# Fitting a minibinder to a LOB domain protein

A phenylalanine projects from a helix of the target, a LOB domain-containing protein from lamiid plants, and meets the first two helices of a 69-residue, three-helix minibinder. Every structure and binding outcome described here is computed, not measured.

Target sequence: MSRVSCAACKYQRRKCTSDCVLAPYFPANQPKKFQNAHRLFGVRNIVKILQELKDEDQKSDAMKSIIFESDMRAKFPVYGCVECISYLRQQLQISLQELQDVRSQLEFYRQQHPTATYPNFDR

Starting binder: NRDVEDFIAIFGPQFGSEEEFIRFVKFFIFVFEKGIEDAEAKGSKGAKKIKDRFQISLAKAKLVLAELQ

Co-folded model of the target and the binder:
Amino acid sequence: MSRVSCAACKYQRRKCTSDCVLAPYFPANQPKKFQNAHRLFGVRNIVKILQELKDEDQKSDAMKSIIFESDMRAKFPVYGCVECISYLRQQLQISLQELQDVRSQLEFYRQQHPTATYPNFDR
Amino acid sequence: NRDVEDFIAIFGPQFGSEEEFIRFVKFFIFVFEKGIEDAEAKGSKGAKKIKDRFQISLAKAKLVLAELQ
Repeated sequence: MSRVSCAACKYQRRKCTSDCVLAPYFPANQPKKFQNAHRLFGVRNIVKILQELKDEDQKSDAMKSIIFESDMRAKFPVYGCVECISYLRQQLQISLQELQDVRSQLEFYRQQHPTATYPNFDR
Repeated sequence: NRDVEDFIAIFGPQFGSEEEFIRFVKFFIFVFEKGIEDAEAKGSKGAKKIKDRFQISLAKAKLVLAELQ
């Protein structure tokens, strides 16, 4: 029975066995995903992390974090995921301030015209 | 901003709830700590640069987590 080697084993040029701990996270059709993770974290460290975690849900969440950070750093050299999150929260605050400024300008205009009258249509 | 819009497009589908987002931030902290430990063990100039970047990201992740809890 022939197996398709995962992206990690293909990159490292070694045989991918049925008990490969990296295969579930680095499918052969996404080789860049492993390359990014290896560059930033190192394959030895990734394997160590997986071996330290006993729960499969924990392994999955840790690998999601590794892959997201690695892909983020490859696409946006200045920003990791956490830096982008901080930036998004700052942009939200700026937008909220702009909304408040617009509302204040409208209220100032209403105060200069305290009795708005509708146009008289009986002409 | 284009970088922000690209981030949302890539990662927006990954965060279905605030609870899932908090879980990801906790695992970012965990993997940054492991990356720092690995870089300290290596001791090379390249590893030190990676360690310094992870230390900055770790501090930011802890601040984000504190704001969400």

That phenylalanine is target Phe68. Each candidate is made from the working design, the best binder so far, and compared with it.

## 1. F11L

Q: Does F11L make this a better or a worse binder?

A: A worse binder, by prediction. Binder Phe11, on helix 1, rests against target Phe68, Met72 and Cys81. Leucine is hydrophobic but smaller, and may fill this space less well. The candidate cannot be placed reliably on the target, so its contacts are unknown. The starting binder remains the working design.

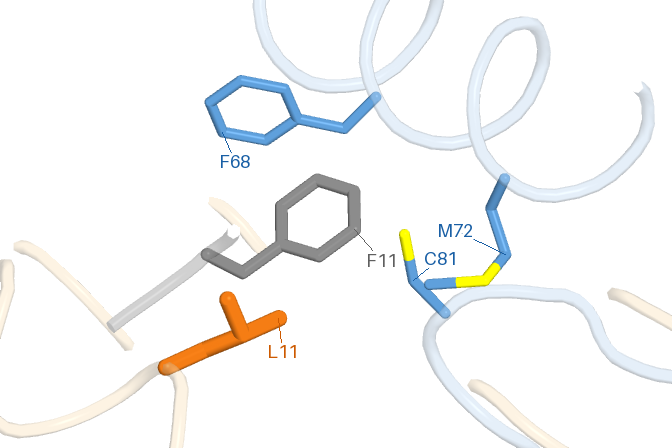
F11L overlaid on the working design's pose, with the old side chain gray, the new one orange, and target Phe68, Met72 and Cys81 blue. Each close-up shows one of several predicted models, with close polar atoms joined by dashes; some don't hold up in repeat predictions, and the text doesn't count them.

## 2. K34S+F54W

Q: Which binds more tightly, K34S+F54W or the working design?

A: The working design is predicted to, and it stays. Binder Lys34 touches target Ile49 and forms a salt bridge with Glu52, while binder Phe54 lies against target Leu40 and Phe41. Serine cannot keep the bridge, and tryptophan may be too bulky. The candidate's pose is uncertain, and either mutation could be responsible.

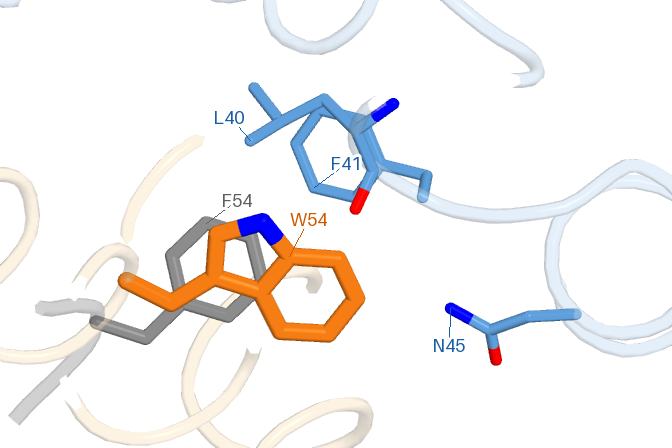
F54W overlaid on the working design's pose, beside target Leu40, Phe41 and Asn45.

## 3. D3I+K60R

Q: Does D3I+K60R reduce affinity for the target?

A: Yes, predicted affinity falls, and the pair is dropped. Binder Asp3 touches target Phe76, and binder Lys60 makes a salt bridge with target Glu83. Isoleucine could suit an aromatic neighbor, and arginine keeps the positive charge, so the old contacts do not explain the loss. No dependable new pose is available to help.

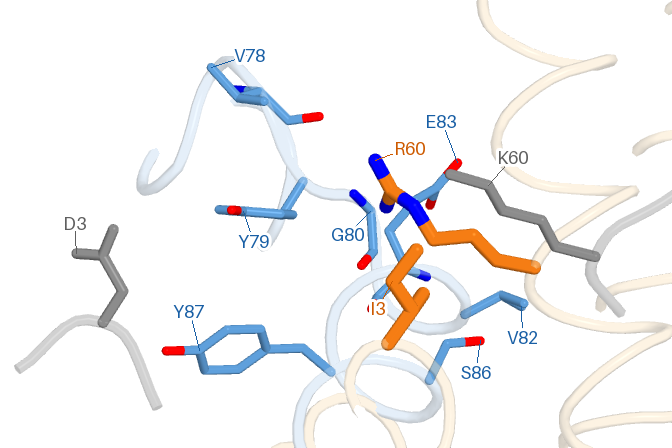
D3I+K60R superimposed on the earlier pose, near target Tyr79, Val82, Glu83 and Tyr87.

## 4. K34N

Q: Should K34N go forward into affinity maturation?

A: No; it is predicted to undermine binding. Asparagine is short and neutral, so it gives up binder Lys34's salt bridge to target Glu52 and may not reach target Ile49. That explanation is an inference, since the candidate has no well-defined placement.

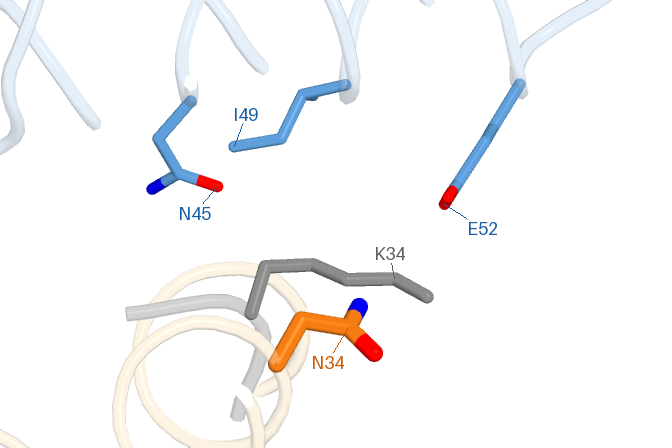
K34N overlaid on the earlier pose, with target Asn45, Ile49 and Glu52.

## 5. R53Q

Q: After R53Q, does binding go down?

A: Yes, computed binding goes down, and the working design is unchanged. Binder Arg53, on helix 3, lies against the similarly charged target Arg73 and hydrogen-bonds to the backbone of target Pro77. Glutamine should remove the repulsion, but may sacrifice useful contacts in this setting. Its position is too uncertain to tell.

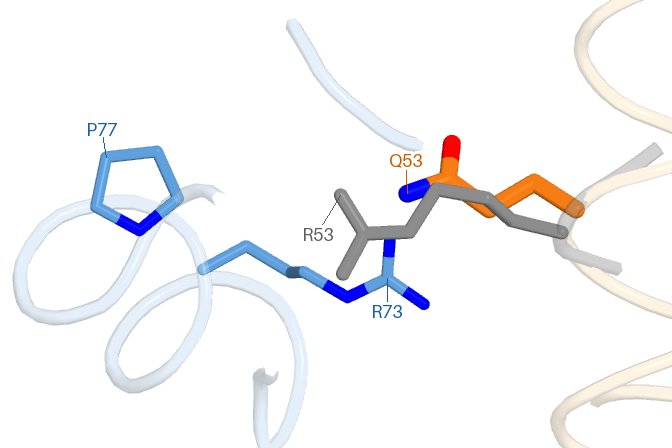
R53Q beside target Arg73 and Pro77.

## 6. F24L+F32E

Q: Is the binder better or worse with F24L+F32E?

A: Worse, in the prediction, so neither mutation is kept. On helix 2, binder Phe24 contacts target Lys64 and Phe68, and binder Phe32 contacts target Glu69 and Val82. Leucine offers less surface, while glutamate could be repelled by target Glu69. No clear binding mode emerges, and the two effects cannot be separated.

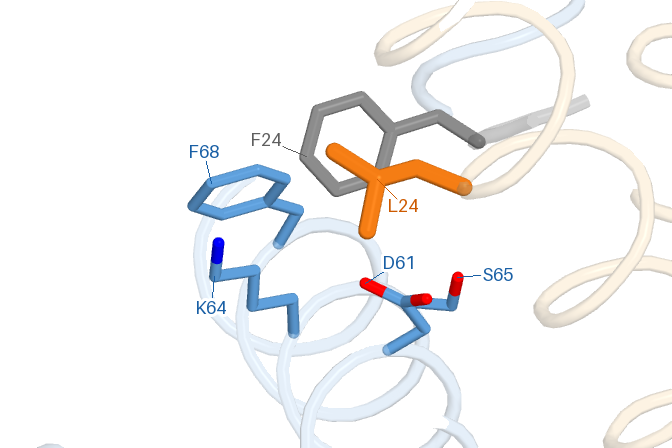
F24L superimposed on the earlier pose, with target Asp61, Lys64, Ser65 and Phe68.

## 7. F27R+I50M

Q: Compare F27R+I50M with the working design: which holds the target more tightly?

A: The working design, as modelled, so it stands. Binder Phe27 lies against target Gln58, Asp61 and Ala62, whereas binder Ile50 only grazes target Arg39 and Leu40. Arginine might pair with target Asp61, but its long side chain also needs room. With an unresolved pose and two mutations, the cause stays open.

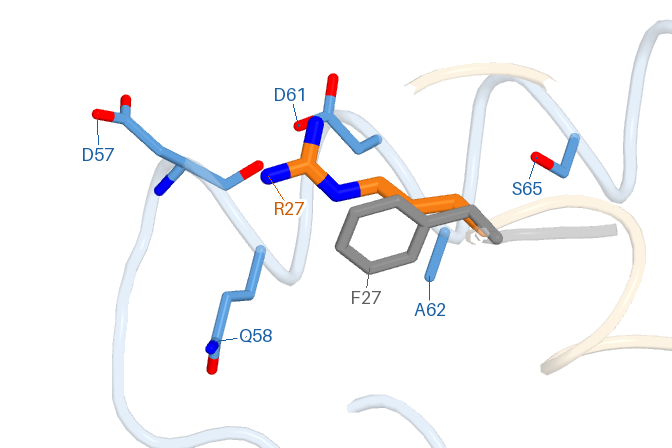
F27R overlaid on the earlier pose, near target Gln58, Asp61 and Ala62.

## 8. F7Q+K34M

Q: Does F7Q+K34M lower the binder's affinity?

A: Yes, computed affinity decreases, and the candidate is set aside. Binder Phe7 nestles among target Met72, Cys81, Cys84, Ile85 and Leu88, a hydrophobic patch that polar glutamine probably suits poorly. Methionine at binder position 34 also forfeits the salt bridge to target Glu52. Both could matter, but the new contacts cannot be assigned.

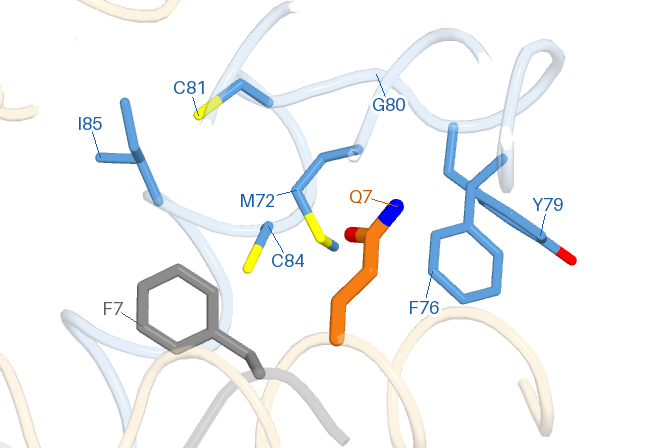
F7Q with target Met72, Cys81, Cys84 and Ile85 among its neighbors.

## 9. Q14F+R23N

Q: Is Q14F+R23N worth carrying forward?

A: No; it is expected to weaken binding. Binder Gln14 touches target Phe68, and binder Arg23 forms a salt bridge with target Asp61. Losing that bridge may outweigh anything a new aromatic ring offers, although the candidate gives no trustworthy pose and neither mutation is tried alone.

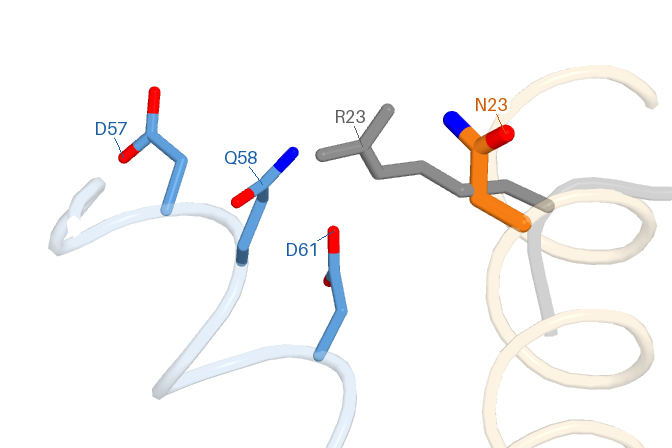
R23N superimposed on the earlier pose, beside target Asp57, Gln58 and Asp61.

## 10. F54L

Q: Does binding drop after F54L?

A: Yes, predicted binding drops, so binder Phe54 stays. Its ring meets target Leu40 and Phe41. The candidate's placement is unclear, but the loss suggests that hydrophobicity alone is insufficient here, and that the ring's reach or flat shape matters.

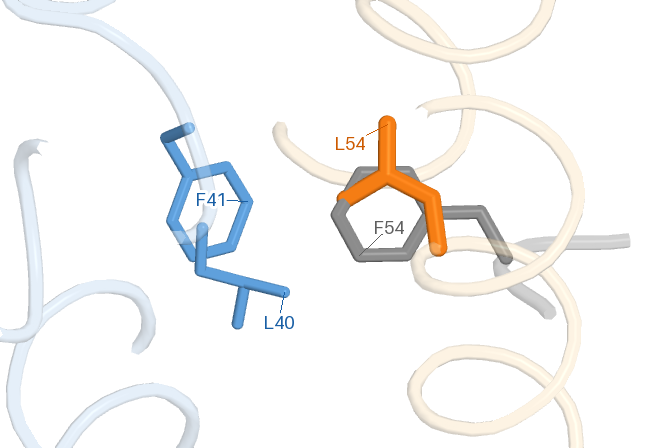
F54L overlaid on the earlier pose, against target Leu40 and Phe41.

## 11. F27A+R53Q

Q: Does F27A+R53Q give a better or a worse binder?

A: A far better binder, by prediction, and it becomes the working design. Binder Ala27 keeps contact with target Asp61 but leaves Gln58 and Ala62. The pose shifts, and binder Gln53 meets target Val78 and Tyr79 in place of Arg73 and Pro77.

On helix 1, binder Asp3 trades target Phe76 for a salt bridge with target Arg89, which binder Arg2 also touches despite their like charges. Binder Val4 loses target Tyr87, and binder Phe7 loses target Met72.

R53Q alone fares worse in candidate 5, so F27A makes the difference between these two candidates. Removing the ring plausibly lets helix 2 seat more comfortably. Whether alanine would help without the glutamine is untested.

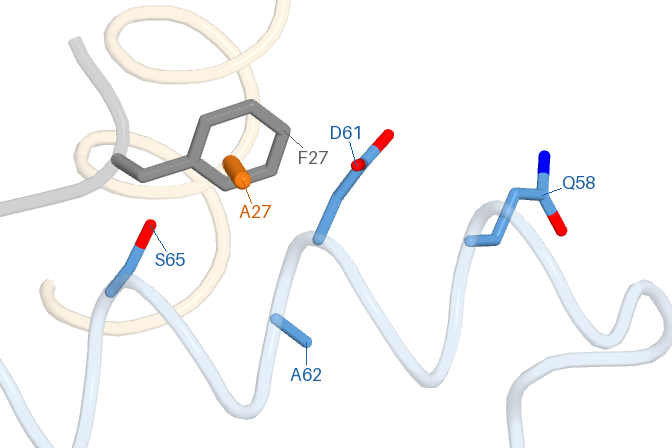
F27A with target Gln58, Asp61, Ala62 and Ser65.

## 12. F24Y+F30D

Q: Which is the tighter binder, F24Y+F30D or the working design?

A: The working design, by a wide predicted margin, and it is retained. Binder Phe24 now lies against target Ser65 and Phe68, its backbone hydrogen-bonding to that serine, and binder Phe30 touches target Leu53. Tyrosine's hydroxyl may crowd the interface, while aspartate would put a charge beside a hydrophobic residue. The candidate lacks a reliable pose, and either could be at fault.

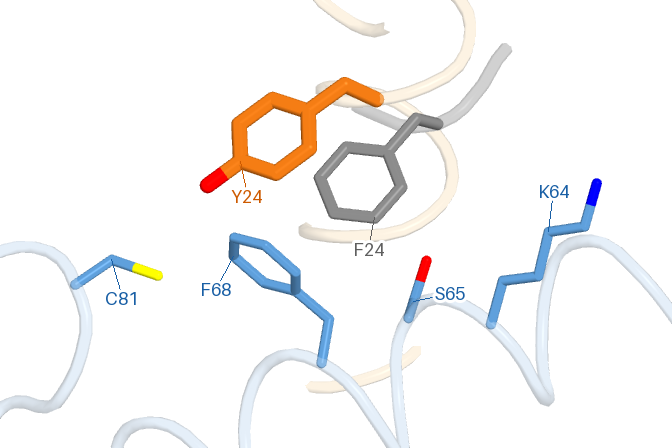
F24Y overlaid on the earlier pose, with target Lys64, Ser65, Phe68 and Cys81.

## 13. F24Y+V31Y

Q: Does F24Y+V31Y reduce affinity?

A: Yes, predicted affinity falls sharply, and the pair is rejected. Binder Val31 fits among target Phe41, Ala62 and Ile66, where tyrosine is probably too large, though the new arrangement is unresolved. F24Y is shared with candidate 12, which makes it suspect too, but it never appears alone.

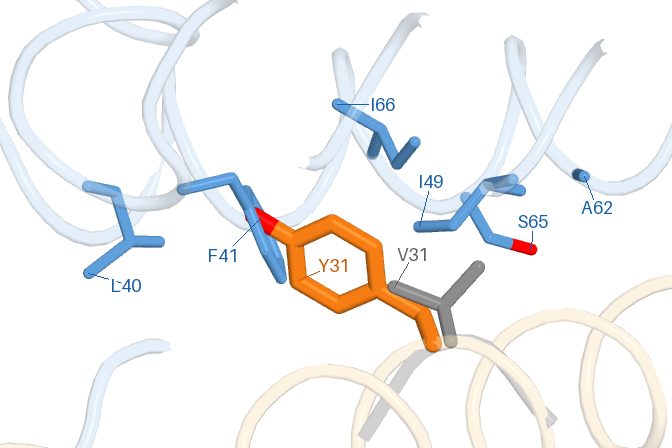
V31Y superimposed on the earlier pose, among target Phe41, Ala62, Ser65 and Ile66.

## 14. K60F

Q: Should K60F go into the affinity-maturation round?

A: Yes; it is predicted to boost binding and joins the working design. Since the pose shifted, binder Lys60 touches target Val82 and no longer pairs with Glu83. Phenylalanine contacts both target Cys81 and Val82, and probably suits this nonpolar surface better than a charged side chain does.

Elsewhere, binder Phe7, Arg23 and Phe24 gain contact with target Phe68, Asp61 and Lys64, respectively, while binder Phe54 loses target Arg73.

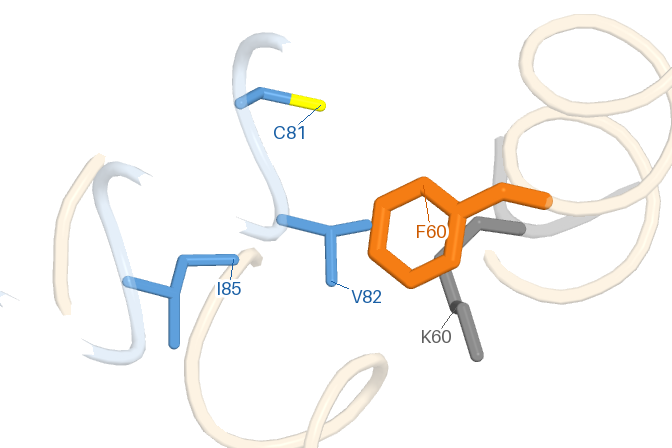
K60F beside target Cys81, Val82 and Ile85.

## 15. A27D

Q: With A27D, does binding to the target go down?

A: Yes, modelled binding goes down steeply, and alanine is kept. Binder Ala27 sits against target Asp61, so aspartate would add bulk and bring negative charges together. Repulsion or crowding is a reasonable inference, though the candidate cannot be positioned with any certainty.

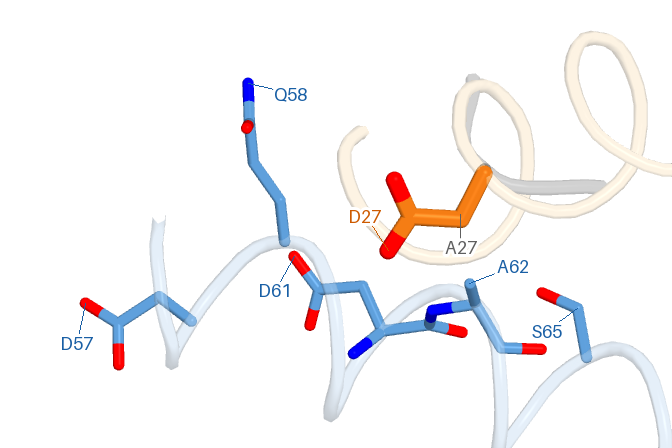
A27D overlaid on the earlier pose, near target Asp57, Asp61 and Ala62.

## 16. A27L

Q: Does A27L turn this into a better or a worse binder?

A: A far worse one, as computed, so the working design stands. Binder Leu27 touches target Ala62 as well as Asp61, but the backbone of binder Phe28 loses its hydrogen bond to target Ser65. The larger side chain may wedge the helices apart. Together with the phenylalanine, arginine and aspartate variants, this suggests that binder position 27 has little room.

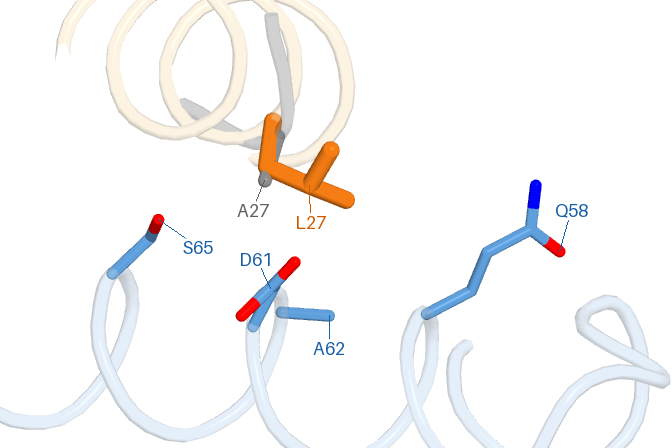
A27L with target Gln58, Asp61, Ala62 and Ser65.

## 17. F28S+G46R

Q: Compare F28S+G46R with the working design: which binds more tightly?

A: The candidate, by a large predicted margin, and both mutations are kept. Binder Ser28 gives up the ring's packing against target Ser65, Phe68 and Glu69, but keeps the backbone hydrogen bond to target Ser65 and adds one from its side chain. Binder Arg46 hydrogen-bonds to the backbone of target Arg39, whereas glycine has no lasting contact.

Binder Gln53 also gains packing and a backbone hydrogen bond with target Arg73, and bonds to the backbone of target Pro77. Binder Phe11 loses target Met72. The added polar contacts may explain the gain, but neither mutation can be credited separately.

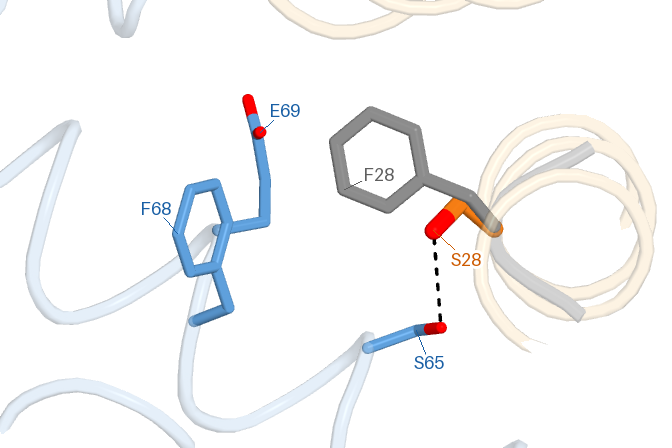
F28S beside target Ser65, Phe68 and Glu69.

## What this target wants from a binder

Candidate 17 is the best overall. It carries F27A+F28S+G46R+R53Q+K60F and is predicted to bind far better than the starting design.

Final binder: NRDVEDFIAIFGPQFGSEEEFIRFVKASIFVFEKGIEDAEAKGSKRAKKIKDQFQISLAFAKLVLAELQ

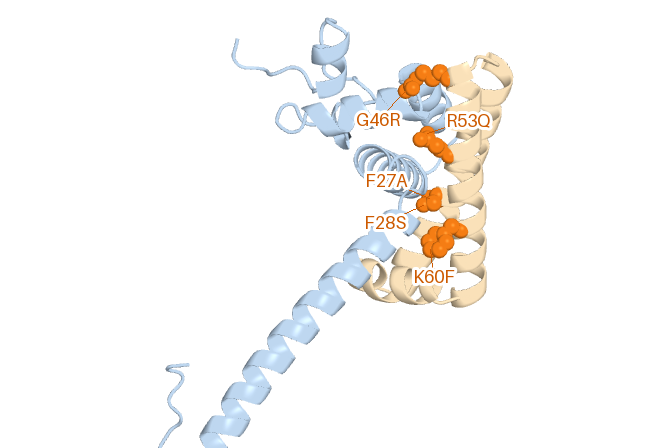
The final complex, with the target pale blue, the binder pale orange, and side chains that differ from the start as orange spheres.

The predictions favor small side chains where binder helix 2 passes target Asp61 and Ser65: alanine at position 27 and, at least alongside binder Arg46, serine at 28. Around them, they favor hydrophobic packing. Binder Phe7, Phe11 and Phe24 gather at target Phe68, binder Val31 and Phe54 meet target Phe41, and binder Phe60 covers target Cys81, Val82 and Ile85.

Polar contacts complete the favored interface. Binder Lys34 pairs with target Glu52, binder Arg23 with target Asp61, and binder Asp3 and Asp6 with target Arg89, while binder Arg46 and Gln53 reach the target's backbone.

The predictions disfavor bulk or negative charge at binder position 27, leucine in place of the rings at 11 and 54, and a neutral replacement for the lysine at 34. Polar or oversized replacements at binder positions 7, 24, 30, 31 and 32 also look risky, although that evidence comes only from paired mutations.